Researcher: The target is a nuclear transport factor 2 family protein from Bacillota.

Target sequence: MDKKQFVVEFWREVATQNASNLLSYFSPDAVINWHNTDEQFSVGEFIVANCEYPGDWLGHVERIEEVSDDLVITVARVWEATDGFSCHAVSFFMFRDDTIVRLDEYWGDDGKAPQWRLDKKIGRPISQT

Starting minibinder: GVSEKLEAVKSYMEKYKGKPSAFIAIYLILSKILKKEEDVMTEEQREELEELMEEADRRAGER

A model of the two together, with the target as the first chain:
Amino acid sequence: MDKKQFVVEFWREVATQNASNLLSYFSPDAVINWHNTDEQFSVGEFIVANCEYPGDWLGHVERIEEVSDDLVITVARVWEATDGFSCHAVSFFMFRDDTIVRLDEYWGDDGKAPQWRLDKKIGRPISQT
Amino acid sequence: GVSEKLEAVKSYMEKYKGKPSAFIAIYLILSKILKKEEDVMTEEQREELEELMEEADRRAGER
Repeated sequence: MDKKQFVVEFWREVATQNASNLLSYFSPDAVINWHNTDEQFSVGEFIVANCEYPGDWLGHVERIEEVSDDLVITVARVWEATDGFSCHAVSFFMFRDDTIVRLDEYWGDDGKAPQWRLDKKIGRPISQT
Repeated sequence: GVSEKLEAVKSYMEKYKGKPSAFIAIYLILSKILKKEEDVMTEEQREELEELMEEADRRAGER
């Protein structure tokens, strides 16, 4: 199995909230952890949590690291198509028999740097480097 | 098409047998198929979809 293609396709289904296709990516016993909110989901619970979230969302995988045959790490950006909300997730995919058995994710909202750093004029936008 | 989507759902119902929370998700999937494909469904497909929704609801309630 091409795990790069697997995770790219997975992120497309997650970001566009395509519940009907997501069940095929997981072992039935898989767990999904959202560490930023201290939540562990079964597969069914994860699909509800992800696919019932309001808005029209898109996703792009910015980075893929194939650590081993059974572990892939992605960084993905997910954003709402019309109102500019954007987030990043770092996701650790653990595989068994070509399906996900454990997914550990760390989500963070994108946004403006805190004003105290802007006032100090330290740092510069990544897109301008 | 609708027939392929319903066969996929039946496959998921077997794969996730004994996992009640998966049937909450399966019910939602079936609801979305109904909303999206209602105008192109045959009467037989509509009846099958409704039967699958009832079964998914029953299995979701087993938790």

Modeller: Every structure and change in binding here is computed by a structure prediction model, not measured.

Researcher: What does Y12R do in the binder's first helix?

Modeller: It is predicted to be strongly deleterious. Y12 hydrogen-bonds to the backbone of target S20 and rests against L23 and S24. With arginine, the binder has no reliable placement, perhaps because a flexible, charged chain replaces the ring poorly.

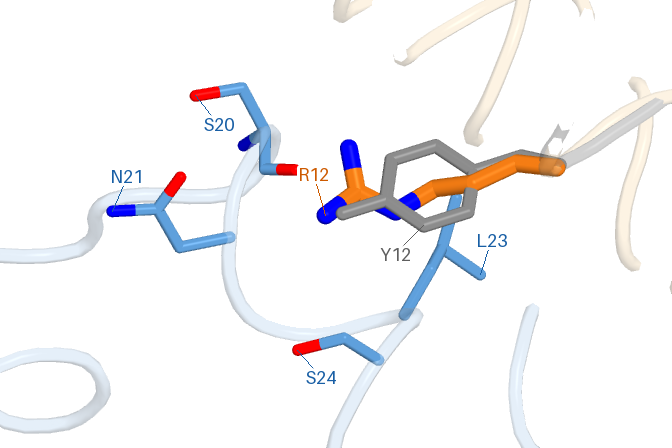
Y12R overlaid on the earlier pose, with the old side chain gray, the new one orange and target S20, N21, L23 and S24 blue. These views use one predicted model apiece and draw its polar contacts as dashes; the text follows the consensus of the predictions, so the two can differ.

Researcher: And K32W, in the second helix?

Modeller: This candidate underperforms the starting design in silico. K32 only grazes target Q17, C51 and E52, yet tryptophan leaves the docking uncertain. Added bulk or lost charge could be responsible.

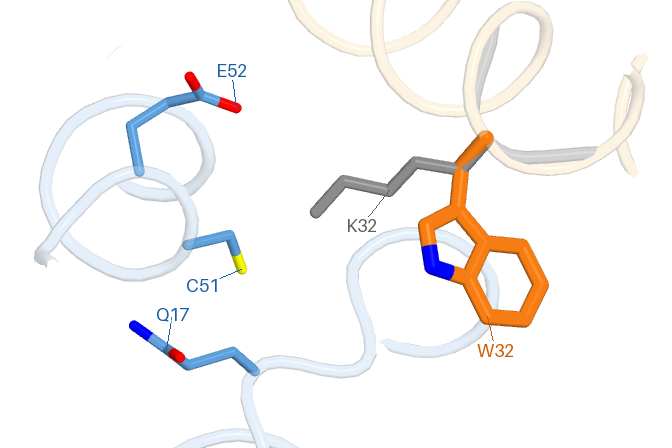
K32W overlaid on the earlier pose beside target Q17, C51 and E52.

Researcher: How does Y12H fare?

Modeller: Predicted affinity is higher, making it the current lead. Histidine keeps the bond to target S20's backbone and the contact with L23, gives up S24, and adds a hydrogen bond to the S20 side chain. A small polar ring seems to suit that serine. Elsewhere, binder K32 gains a salt bridge with target E52.

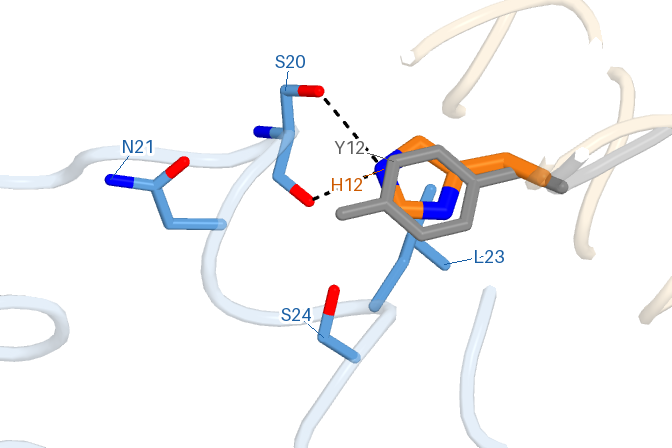
Y12H beside target S20, N21, L23 and S24.

Researcher: What about adding A8R, a helical turn away?

Modeller: The swap is predicted to be beneficial and joins H12 in the current lead. Alanine scarcely reaches target S20, whereas the long arginine hydrogen-bonds to N21, probably extending the interface.

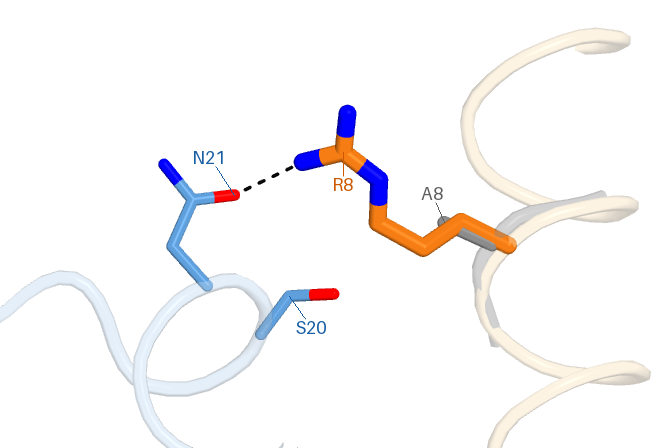
A8R beside target S20 and N21.

Researcher: What happens with K32N?

Modeller: Predicted affinity is much lower. Short, neutral asparagine cannot keep lysine's salt bridge to target E52, which may be why no dependable binding mode emerges.

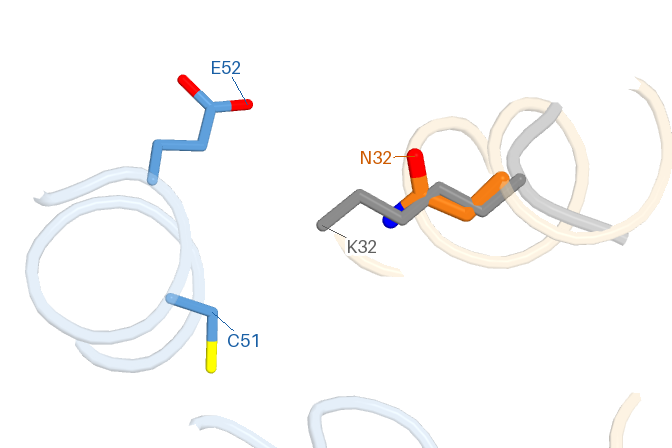
K32N beside target C51 and E52.

Researcher: And K15E, in the first helix?

Modeller: It is predicted to destabilize the complex severely. K15 lies against target P28 and hydrogen-bonds to the backbone of L23, S24 and F26. Glutamate cannot donate to backbone carbonyls, a likely reason the binder's position becomes uncertain.

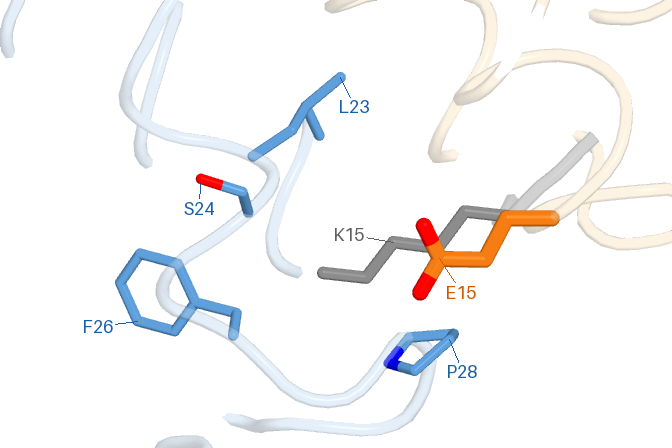
K15E beside target L23, S24, F26 and P28.

Researcher: How about A25L, in the second helix?

Modeller: That is a far poorer predicted binder, with no trustworthy pose. A25 sits against target G44 and I47, where there may be room for little more than a methyl group.

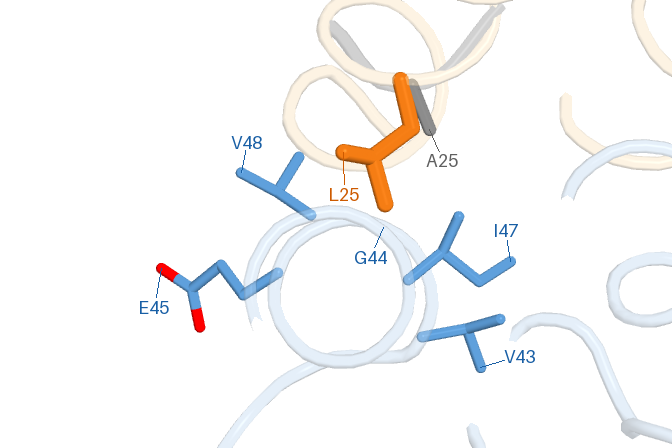
A25L overlaid on the earlier pose near target G44, I47 and V48.

Researcher: What does H12F give?

Modeller: Lower predicted affinity. Phenylalanine contacts target L23 and S24 but loses histidine's hydrogen bonds to S20, and binder K15 loses its bond to the target's S24 backbone. A ring alone appears insufficient.

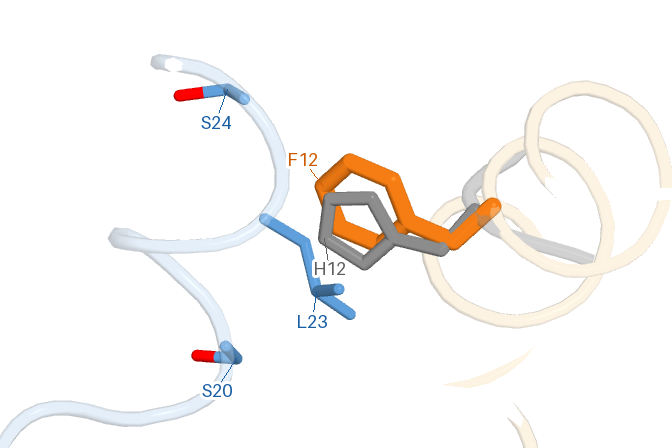
H12F beside target S20, L23 and S24.

Researcher: And Y16L, a turn further along?

Modeller: It underperforms badly in silico and cannot be placed with confidence. Y16 nestles against target L23, P28 and V43 while hydrogen-bonding to the L23 and F26 backbone. Leucine lacks the reach and the hydroxyl, and both plausibly matter.

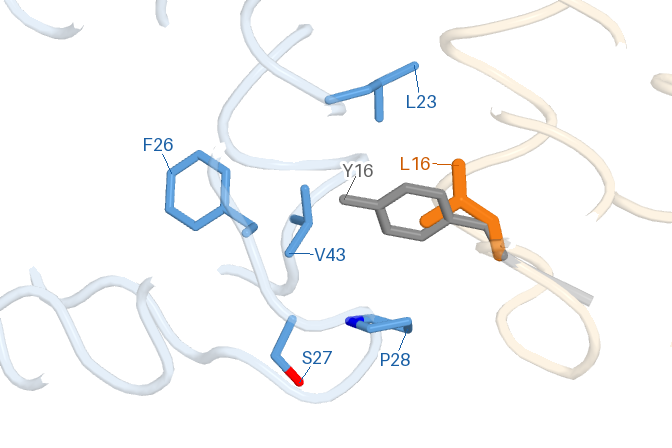
Y16L overlaid on the earlier pose near target L23, F26, P28 and V43.

Researcher: What about I26V, in the second helix?

Modeller: It is predicted to be highly deleterious, and the docking becomes unreliable. I26 only brushes target L23 in the current lead, so the contacts don't explain why losing one carbon costs so much.

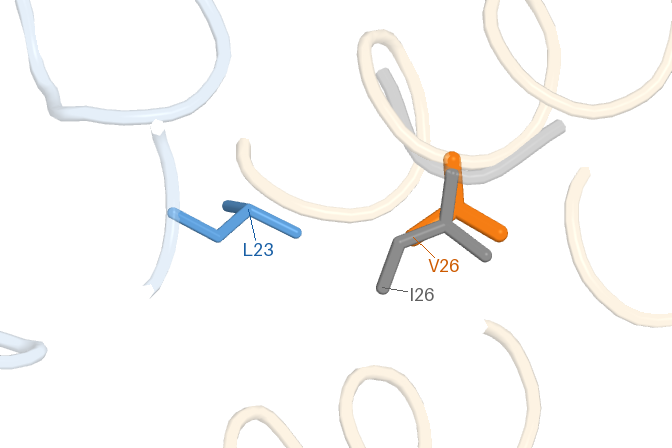
I26V beside target L23.

Researcher: How does nearby L28N do?

Modeller: Predicted affinity falls sharply. L28 leans on target E52, while the asparagine candidate finds no convincing pose. Leucine may cover the glutamate's nonpolar stem in a way a polar amide cannot.

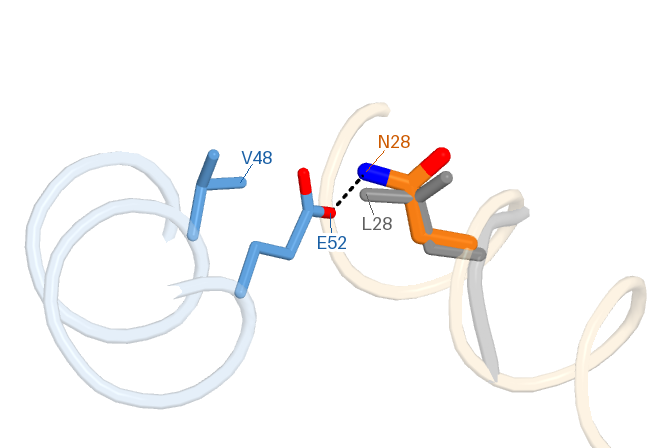
L28N beside target V48 and E52.

Researcher: And K32H?

Modeller: It is a much poorer predicted binder. Histidine trades the salt bridge to target E52 for a hydrogen bond and contacts with A19, C51 and E52. The binder shifts, bringing its R8, A22 and I26 against target S20, P28 and L23, respectively. However, binder H12 loses its bond to the target's S20 side chain, and K15 its bonds to the L23 and S24 backbone. Extra packing apparently cannot repay those polar losses.

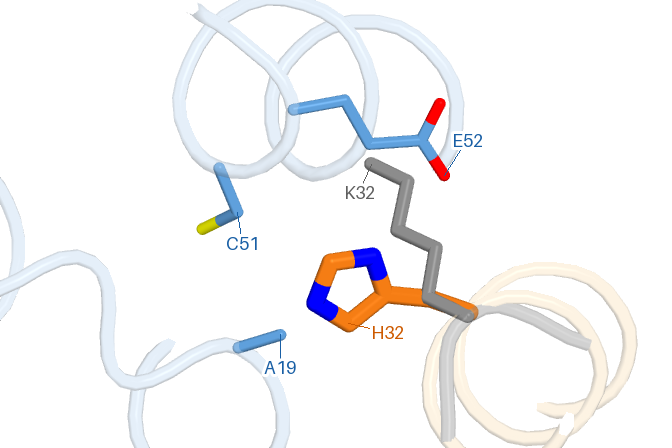
K32H beside target A19, C51 and E52, with the old binder overlaid on the new pose.

Researcher: What does S21D do, early in the second helix?

Modeller: It outperforms the current lead in silico and is carried forward with R8 and H12. Aspartate keeps serine's hydrogen bond to target S42 and adds contact with E45, despite their like charges. The carboxylate may be a good enough hydrogen-bond acceptor to outweigh the repulsion.

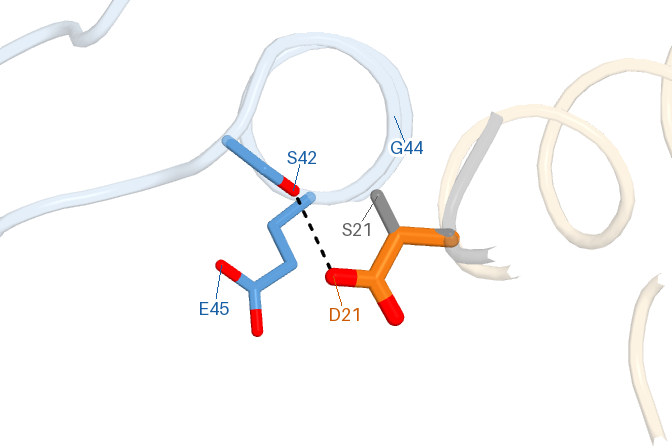
S21D beside target S42, G44 and E45.

Researcher: And A22G, next door?

Modeller: This swap is predicted to destabilize the complex greatly. Either residue only skims target G44. Binder A25 and I29 gain contact with target G44 and L23, respectively, but binder K15 and Y16 lose their bonds to the L23 backbone, and K15 also its bond to S24. Glycine may loosen the helix and alter how the binder sits.

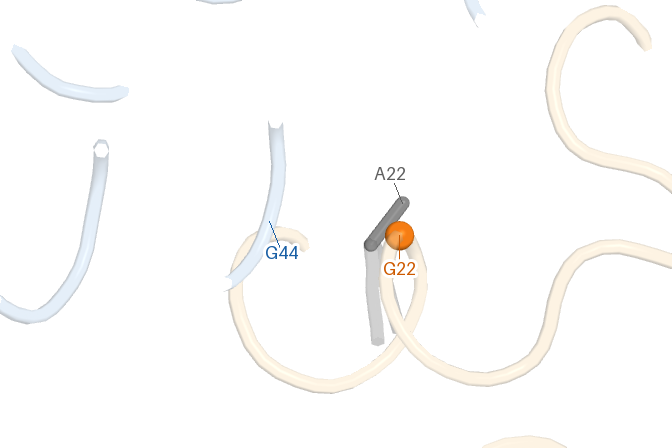
A22G beside target G44.

Researcher: How does K15R compare?

Modeller: It is predicted to be neutral, so K15 stays. Arginine drops the bond to target S24 but still reaches the L23 and F26 backbone and touches P28. Taken with the glutamate result, this suggests the site wants a positively charged donor.

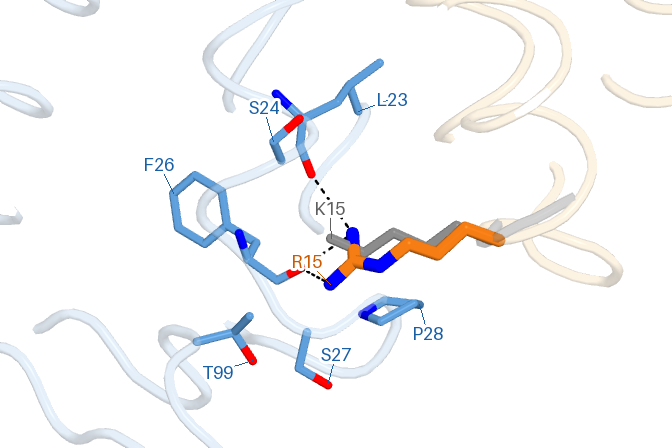
K15R near target L23, S24, F26 and P28.

Researcher: What about H12L?

Modeller: The candidate underperforms in silico. Leucine rests on target S20 and L23 but, like phenylalanine, cannot supply histidine's hydrogen bonds to S20.

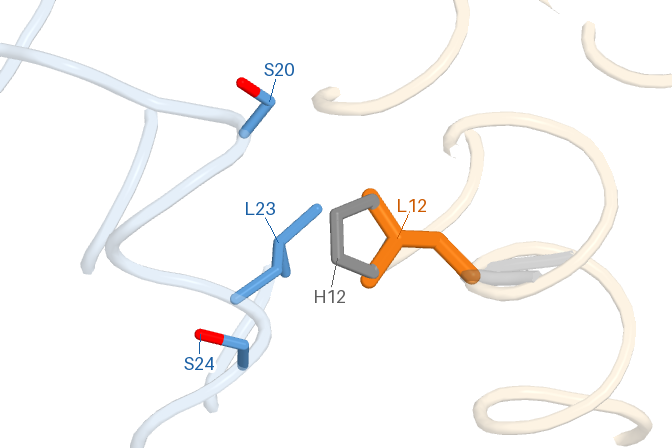
H12L beside target S20, L23 and S24.

Researcher: And I26Q?

Modeller: Predicted affinity is far lower, with no well-defined complex. Isoleucine's marginal contact with target L23 again explains little. Since valine also fares badly, the exact hydrophobic shape may support the binder's own fold.

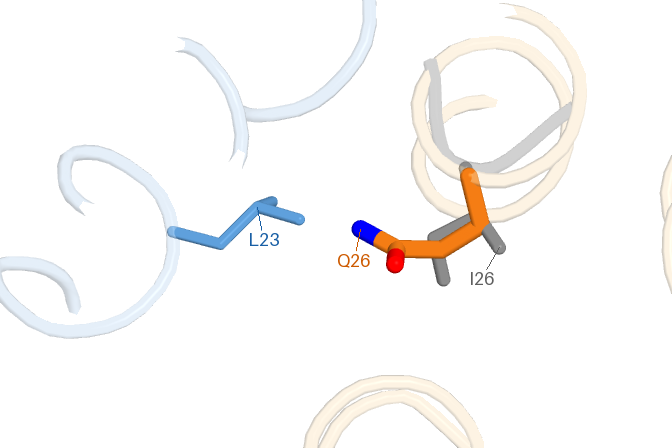
I26Q overlaid on the earlier pose beside target L23.

Researcher: What does H12Y do in the current lead?

Modeller: Restoring tyrosine is predicted to be deleterious. It contacts target S20, L23 and S24 and keeps the S20 backbone bond, but loses the bond to that serine's side chain. This supports the idea that histidine's advantage lies there.

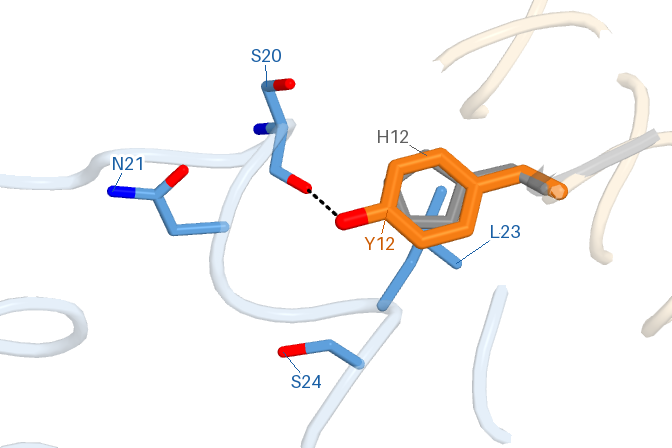
H12Y beside target S20, N21, L23 and S24.

Researcher: How does D21W fare?

Modeller: It is a far poorer predicted binder. Aspartate hydrogen-bonds to target S42 and sits against E45, whereas tryptophan leaves the binding mode unresolved. Its large ring probably fits badly where serine and aspartate both sit.

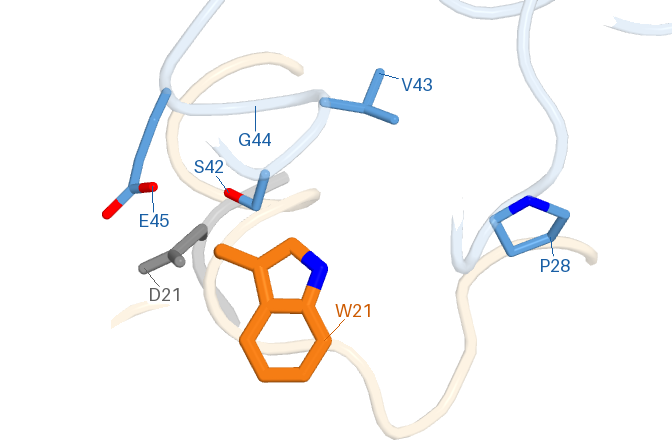
D21W overlaid on the earlier pose near target S42, G44 and E45.

Researcher: Which design comes out best overall?

Modeller: The one carrying A8R, Y12H and S21D. It is a far better predicted binder than the start, and its interface is modelled with confidence.

Its sequence: GVSEKLERVKSHMEKYKGKPDAFIAIYLILSKILKKEEDVMTEEQREELEELMEEADRRAGER

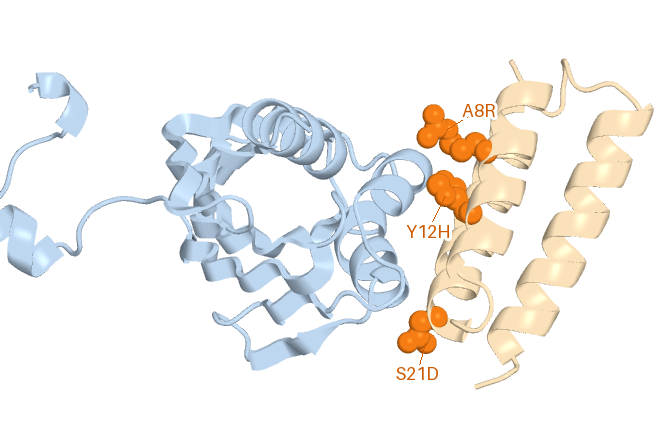
The final complex, with the target pale blue, the binder pale orange and the A8R, Y12H and S21D side chains as orange spheres.

Researcher: What does this target want from a binder?

Modeller: The predictions favor a first helix that offers hydrogen bonds to the target's S20 to F26 stretch, especially its backbone. That means arginine at binder position 8 for N21, histidine at 12 for S20, lysine or arginine at 15, and tyrosine at 16, which also covers target L23, P28 and V43. In the binder's loop, K19 pairs with target D29, though no swap tests it.

On the second helix, they favor a small hydrogen-bond acceptor, preferably aspartate, at 21 for target S42, and alanines at 22 and 25 facing G44 and I47. Isoleucine is preferred at 26, with leucine at 28 and lysine at 32 both engaging target E52. Binder I29, also untested, rests on target A19 and S20.

They disfavor bulk at binder positions 21 and 25, glycine at 22, negative charge at 15, and trimming or adding polarity to the hydrophobic residues at 26 and 28. They also argue against giving up the hydrogen bonds at 12 and 16, or the salt bridge at 32, in exchange for packing.